Biochemist: Our antibody Fv is directed at survivin, or baculoviral IAP repeat containing 5.

Target: MEALLKELLSMYNYESRLRTFTNWPFVKNCKCTPENMAKAGFIHCRSANEPDVAKCFFCLIELEGWEPNDDPREEHAKRCSCGFLSLTKRFDDLTMEEYYMLEMMRLRIFLVSVK

Starting design: VH: EVQLVESGGGLVQPGGSLRLSCAASGFTYMPPSMNWVRQAPGKGLEWVGEISYKDGKVTTHYAESVKGRFTISRDDSKNSLYLQMNSLKTEDTAVYYCARARRVTFSGLGPVGDFSPWGQGTTVTVSS VL: DIVMTQTPLSLSVTPGQPASISCKSSQSLLYAQGINFLNWVLQKPGQSPQRLIYEASNRASGVPDRFSGSGSGTDFTLKISRVEAEDVGVYYCMQGFPPYTFGQGTKLEIK

Co-folded model of the target and the binder:
């Protein structure tokens, strides 16, 4: 539990999300690069026969079947109102109030998604 | 440019067998979720079955009308999807399309957000 | 199985006039986070099906903005604001929960 919580909190960090992208299929000549995926809040959910499954660490949306011209931010935003995507400043610059509002949004999403 | 092309259709007698192929090209990797959909002459679209990878496992699902008679398989080294049709009936006469599906989930439930692209279709006629 | 019911089954429209197609499902297609798993597919004469609208309201790449999808839960609508000759074909709604099912189709013709 404590280790899982620390891992989830670390996913607010861009570099932590970027490091999850191992053997991601779209590296060159595409919009859905690991860098752009991580900027949009995605982490790579690698499996042997599903090389392009990506999940937002915050709202838990999971997408597959990426195409080179898919813009990760656009694909994420068109499907849900993700509190992470709404941020206009870095996570480190959030007030405690702003942070608690984000975590309340994430908890609500989690409770709805458990079923 | 991504593309799906079906082949292997033809004339076959009731009780016979036929194997359809779907060749994928232009994809960076073979899509995890692939489907067969058919259309009888003058009729609407009917889903036939799905093969997908989920959680590292291959799964297949079939419409009740073909369960036990049709088998979907894939060979990712050849970028190919297959439909083996056994014990064919006159009701199986149709144009058969392959299509890629893309899943959208929040908790591992796996509904499909769209079917695209579609192949051009291959015609199967089951007649005496 | 989720039953998909389209109305009308046939539609004859003067070029430049609007068209509207209804699709009703026997069960809600609304999924977590407010996504409706309803697709609209167009099959032009002599062609294979092509994606038109996905997730109820999102136009596929290359689809003109005169096409719009709306609705939620069990009631969905496809609208064409100004029908053109190239819009002729059969329109199907499809739901995205396995086993996947299609509506009966709506044939659009030009007067």
């Amino acid at each position: 539990m404590e280790a899982l919580l620390k891992e989830l909190l670390s996913m607010y960090n861009y570099e932590s999300r970027l490091r999850t992208f191992t053997n991601w299929p779209f590296v060159k000549n595409c919009k859905c690069t690991p860098e752009n995926m991580a900027k949009a809040g995605f982490i790579h959910c690698r499996s042997a026969n599903e090389p392009d499954v990506a999940k937002c660490f915050f709202c838990l949306i999971e997408l597959e079947g990426w195409e080179p011209n898919d813009d990760p931010r656009e694909e994420h935003a068109k499907r849900c109102s993700c509190g992470f995507l709404s941020l206009t400043k870095r996570f480190d610059d959030l007030t405690m109030e702003e942070y608690y509002m984000l975590e309340m949004m994430r908890l609500r999403i989690f409770l709805v998604s458990v079923k | 440019e991504v593309q799906l092309v079906e082949s292997g259709g033809g004339l076959v007698q009731p009780g016979g067998s036929l194997r359809l192929s779907c060749a994928a090209s232009g994809f960076t990797y073979m899509p995890p979720s692939m489907n067969w959909v058919r259309q009888a002459p003058g009729k609407g679209l009917e889903w036939v079955g799905e093969i997908s990878y989920k959680d590292g496992k291959v799964t297949t699902h079939y419409a009740e009308s073909v369960k036990g008679r049709f088998t979907i398989s894939r060979d990712d080294s050849k970028n190919s999807l297959y439909l083996q049709m056994n014990s064919l009936k006159t009701e199986d006469t149709a144009v058969y399309y392959c299509a890629r599906a893309r899943r959208v989930t929040f908790s591992g439930l796996g509904p499909v957000g769209d079917f695209s692209p579609w192949g051009q279709g291959t015609t199967v006629t089951v007649s005496s | 199985d989720i039953v998909m019911t389209q109305t009308p089954l046939s539609l004859s429209v003067t070029p430049g006039q609007p068209a509207s197609i209804s699709c009703k499902s026997s069960q809600s297609l609304l999924y977590a986070q407010g996504i409706n798993f309803l697709n609209w597919v167009l099959q032009k004469p002599g062609q294979s099906p092509q994606r038109l609208i996905y997730e109820a309201s999102n136009r596929a790449s290359g689809v003109p903005d005169r096409f719009s999808g709306s609705g939620s839960g069990t009631d969905f609508t496809l609208k064409i604001s100004r029908v053109e000759a190239e819009d002729v074909g059969v329109y199907y709604c499809m739901q995205g929960f396995p086993p996947y099912t299609f509506g009966q189709g709506t044939k659009l013709e030009i007067k």

With each chain numbered sequentially, how does the antibody sit?

Structural biologist: Every structure and binding effect we discuss is computed, not measured. The third VH loop runs along a target strand: VH Arg103 pairs with Glu64, Thr105 bonds backbone to backbone with Glu62, and Val104 and Phe106 cover Leu60, Ile61 and Leu63. VH Tyr29 rests against nearby target loops, while VL meets the target's helical Lys78 and Arg79. This design is the current lead.

Biochemist: What happens with VH R102I, V104Y and F106Y together?

Structural biologist: A large loss is predicted. VH Arg102 had formed a salt bridge with target Asp70, and the other two had covered the hydrophobic strand. Bulkier, more polar tyrosines may fit poorly there, but the mutant cannot be placed reliably, and no single mutation can be blamed.

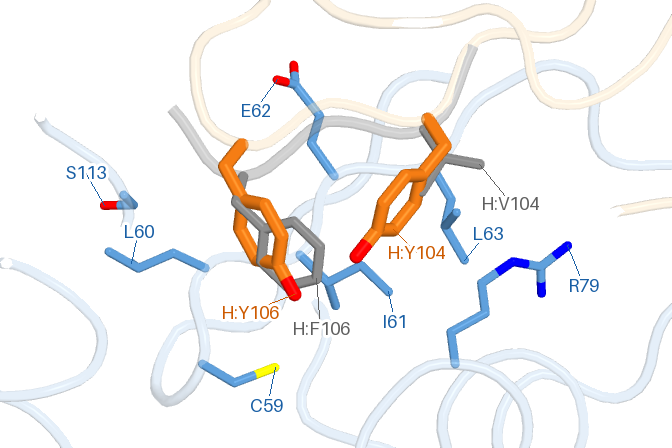
VH V104Y and F106Y near target Leu60, Ile61 and Leu63, with old side chains gray, new ones orange and target residues blue. In every panel, a dashed line is a polar contact in that particular model; the text counts only contacts that most of the models share.

Biochemist: And VH R102H alone?

Structural biologist: It is predicted to impair binding. Arginine reached both target Asp70 and the Gly65 backbone. Histidine, shorter and mostly neutral, probably cannot keep the salt bridge, which may matter in this background, though the mutant's pose is uncertain.

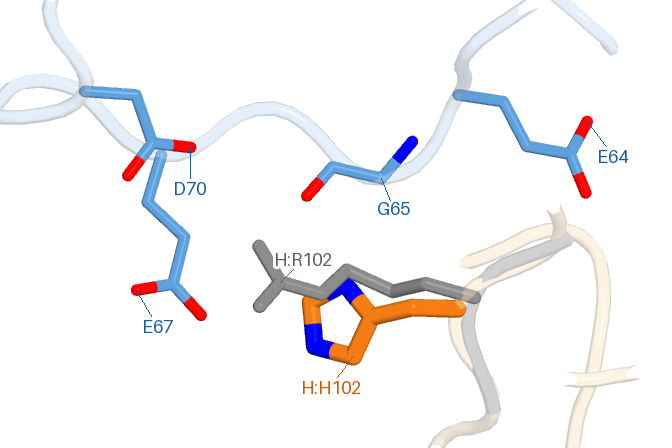
VH R102H near target Gly65, Glu67 and Asp70.

Biochemist: What about VH S107P?

Structural biologist: That brings a large predicted gain and becomes the current lead. Serine only grazed target Ser113, whereas proline nestles against Leu60, Ile109 and Ser113. Its nonpolar ring seems to suit this spot between strand and helix, and may also stiffen the VH loop.

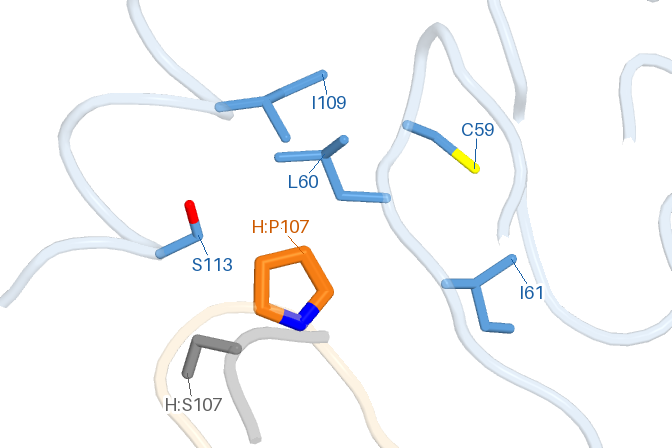
VH S107P beside target Leu60, Ile109 and Ser113.

Biochemist: Keeping that proline, how do VH Y29T, K54L and T105I fare?

Structural biologist: Together they give a predicted loss. VH Tyr29 lay against target Pro25, Pro51 and Asp52, hydrogen bonding to the aspartate; threonine reaches only Pro51. Leucine cannot replace VH Lys54's salt bridge to target Glu62, although Ile105 preserves the backbone bond there. The cost plausibly comes from the first two mutations.

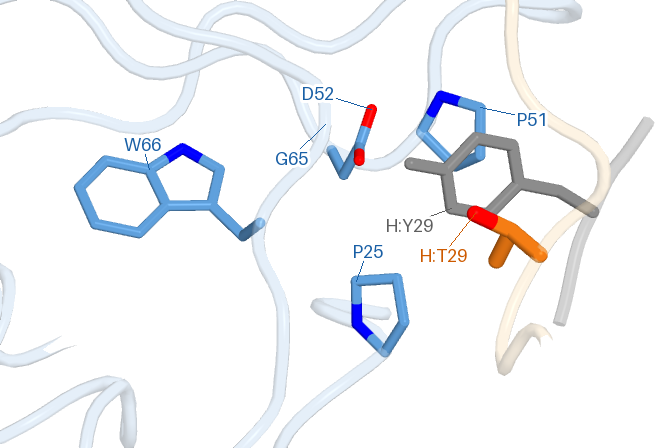
VH Y29T beside target Pro25, Pro51 and Asp52.

Biochemist: What does VH P107L do?

Structural biologist: Leucine is predicted to impair binding. It gives up proline's seat on target Leu60, Ile109 and Ser113 and merely brushes Phe110 and Val114. Hydrophobicity alone seems insufficient, so the ring's shape or rigidity probably counts.

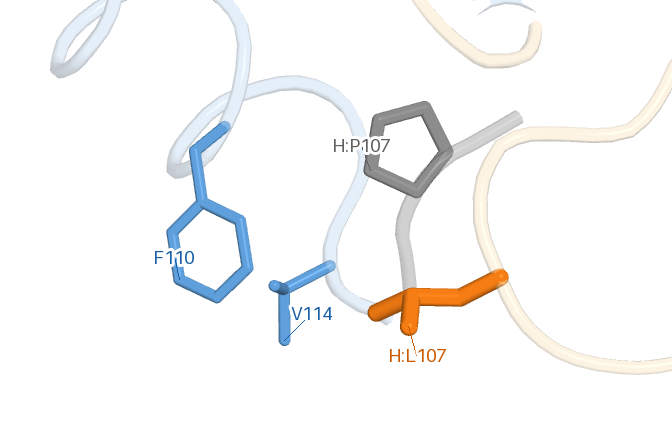
VH P107L near target Phe110 and Val114, with the old binder laid onto the new pose.

Biochemist: And Q33Y, in the first VL loop?

Structural biologist: The result is a predicted loss. Glutamine skimmed target Arg79, Cys80 and Ser81. Tyrosine hydrogen bonds to the target backbone at Cys59 and Ile61 and adds packing, but VH Val104 loses its hold on Ile61 and Arg79. The new contacts may come at the expense of better ones.

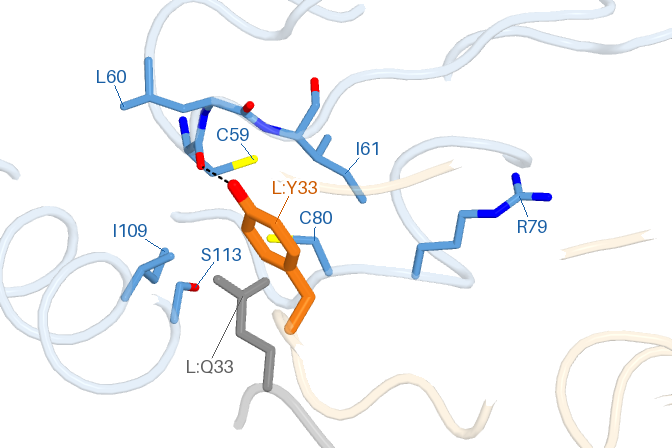
VL Q33Y near target Cys59, Ile61 and Cys80, with the old binder superimposed on the new pose.

Biochemist: Suppose we combine VH Y29T and Y53R with VL Q33G?

Structural biologist: That mutant is predicted to impair binding greatly. VH Thr29 again retains only target Pro51, and VH Arg53 touches Asn49 where tyrosine also covered Glu50. VL Gly33 hardly reaches target Arg79. Losing aromatic packing on the target loops is a likely cause, though the effects cannot be separated.

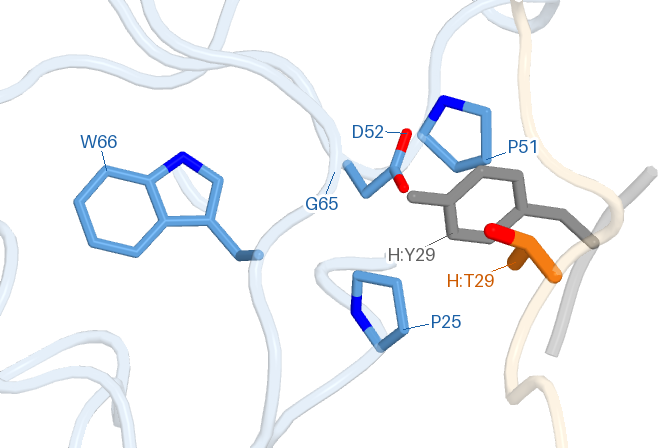
VH Y29T with target Pro25, Pro51, Asp52 and Trp66.

Biochemist: How about VH T28W, Y29Q and T105D?

Structural biologist: The predicted loss is large. With no dependable pose, I can only reason from the old contacts. VH Thr28 and Tyr29 both leaned on target Pro25, and glutamine removes the tyrosine ring. Aspartate at VH 105 would put negative charge beside target Glu62, possibly repelling it.

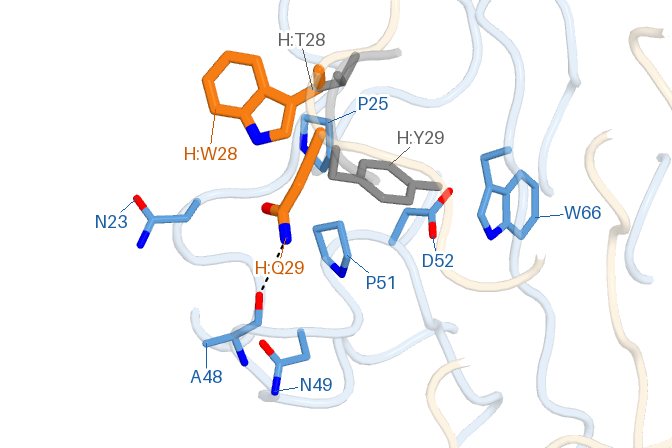
VH T28W and Y29Q near target Pro25, Pro51 and Asp52.

Biochemist: What does VL Q33G do by itself?

Structural biologist: It carries a predicted loss. Both residues make only glancing contact around target Arg79 and Cys80, which explains little. However, VH Val104 stops packing against target Arg79, and VH Thr105 against Glu62. As tyrosine also disturbed VH Val104, glutamine may help support that loop.

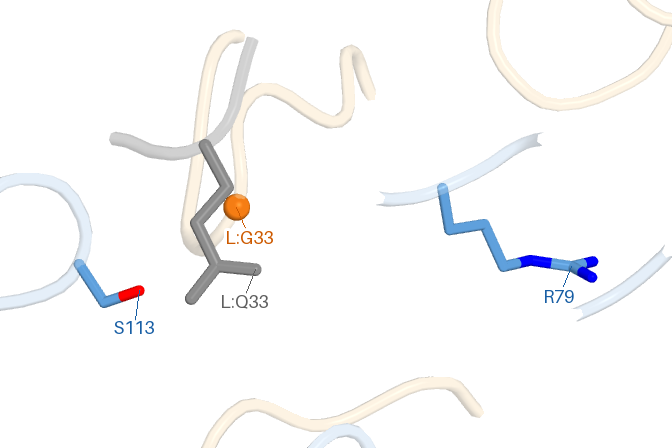
VL Q33G near target Arg79 and Ser113, with the old binder overlaid on the new pose.

Biochemist: And VH M30Y and R102H with VL F37V?

Structural biologist: This combination is predicted to improve binding and becomes the current lead. VH His102 gives up the salt bridge to target Asp70, keeps the Gly65 backbone bond and adds a hydrogen bond to Glu67. Elsewhere, VH Arg100 pairs with target Asp52, and VH Ser33 bonds to Glu64.

VH Met30 scarcely met the target, and Tyr30 makes no lasting contact, nor does either residue at VL 37. Since histidine alone was unfavorable in the starting design, it may depend on these companions or on VH Pro107.

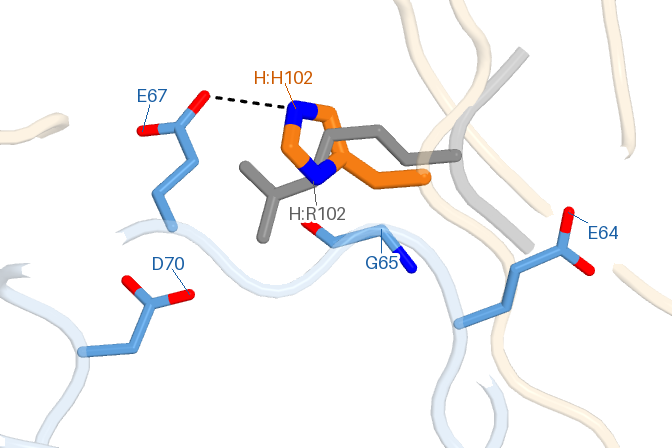
VH R102H beside target Glu64, Gly65, Glu67 and Asp70.

Biochemist: In that background, what about VH P107T?

Structural biologist: It produces a large predicted loss. Proline rested on target Leu60, while threonine finds no stable partner and the pose shifts. With serine and leucine also inferior, the ring itself appears to matter.

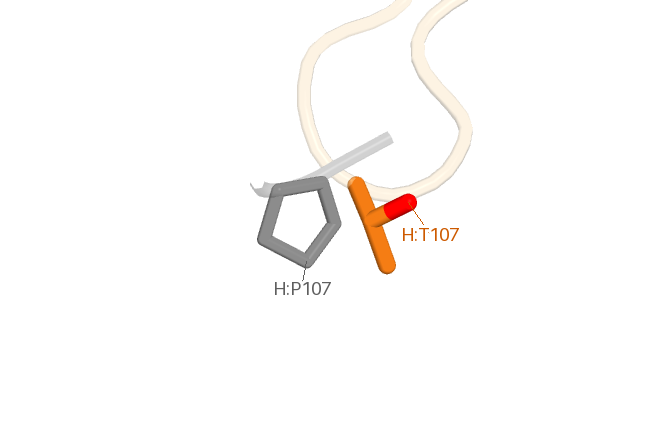
VH P107T, with the old binder laid onto the new pose and no target residue close enough to draw.

Biochemist: Next door, VH G108A?

Structural biologist: Predicted binding is essentially unchanged, so the current lead keeps glycine. Glycine lightly touches target Val114 and Lys115, and alanine just Val114. A methyl group seems tolerated at this fringe.

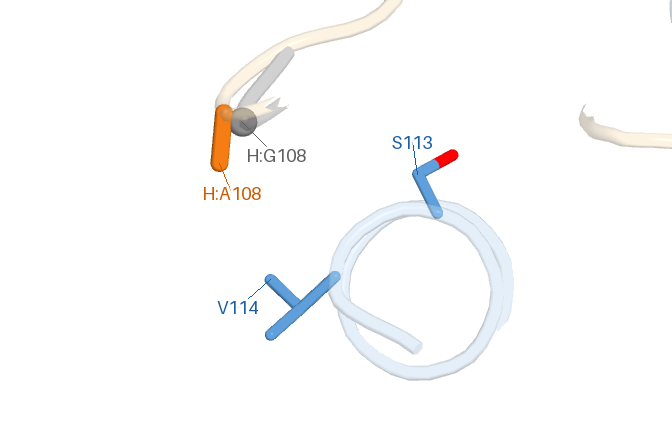
VH G108A near target Ser113 and Val114.

Biochemist: What comes of VH G56N, V104S and L109N?

Structural biologist: They are predicted to impair binding severely. VH Asn56 keeps the backbone bond to target Glu50 and adds hydrogen bonds to Asn49. VH Ser104 bonds to target Arg79 but abandons valine's packing on Ile61 and Leu63, and VH Asn109 loses a faint contact with Ser113. The added polar bonds probably cannot repay uncovering the hydrophobic strand, though no mutant isolates that.

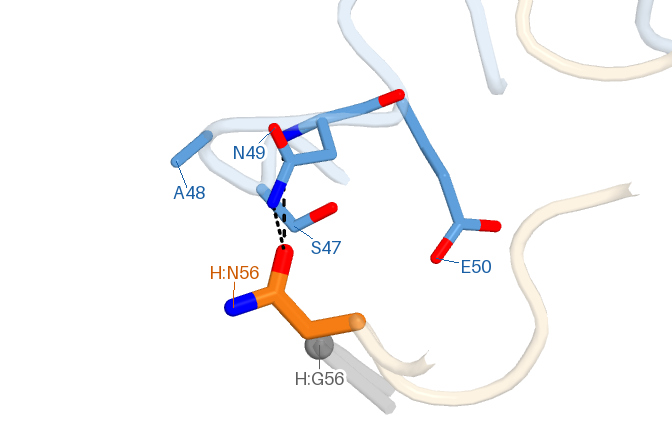
VH G56N beside target Asn49 and Glu50.

Biochemist: And P32G, in the first VH loop?

Structural biologist: A predicted gain makes this mutant the current lead. Proline pressed against target Glu50, Asp52 and Glu64; glycine only skims Asn49 and Glu64, while VH Pro107 picks up target Ile109. Removing a rigid, nonpolar ring from acidic surroundings may let the interface settle.

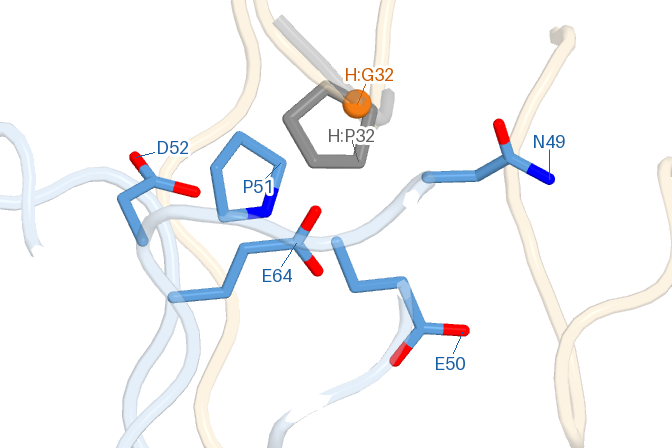
VH P32G near target Glu50, Asp52 and Glu64.

Biochemist: Which design ranks best overall?

Structural biologist: That one, with a large predicted gain over the start. It carries VH M30Y, P32G, R102H and S107P, plus VL F37V.

Final design: VH: EVQLVESGGGLVQPGGSLRLSCAASGFTYYPGSMNWVRQAPGKGLEWVGEISYKDGKVTTHYAESVKGRFTISRDDSKNSLYLQMNSLKTEDTAVYYCARAHRVTFPGLGPVGDFSPWGQGTTVTVSS VL: DIVMTQTPLSLSVTPGQPASISCKSSQSLLYAQGINVLNWVLQKPGQSPQRLIYEASNRASGVPDRFSGSGSGTDFTLKISRVEAEDVGVYYCMQGFPPYTFGQGTKLEIK

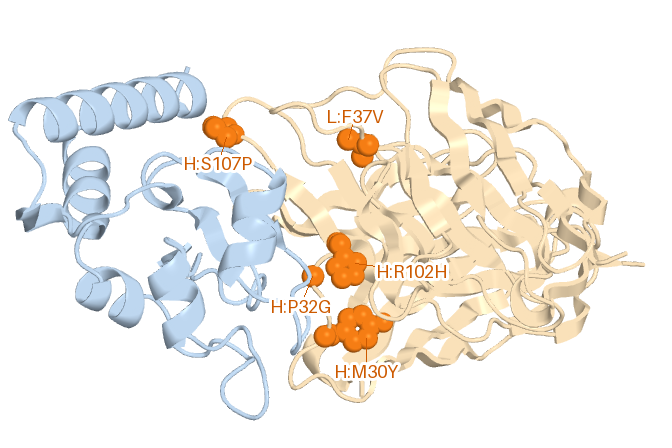
The whole final complex, target pale blue and binder pale orange, with side chains that differ from the start as orange spheres.

Biochemist: So what does this target want from a binder?

Structural biologist: The predictions favor a loop that pairs backbones with target Glu62 and Glu64, through VH Thr105 and Arg103, and covers the adjoining hydrophobic surface with VH Val104, Phe106 and, most clearly, Pro107. They favor glycine over proline at VH 32 and, judging from combined mutations, aromatic rings at VH 29 and 53.

Polar partners complete the modelled site: VH Arg100 and His102 meet target Glu67, VH Arg103 meets Glu64, and VL Glu55 and Tyr54 meet Arg79 and Lys78. The predictions argue against replacing VH Pro107, putting tyrosine or glycine at VL 33, or trading hydrophobic packing on the strand for extra hydrogen bonds.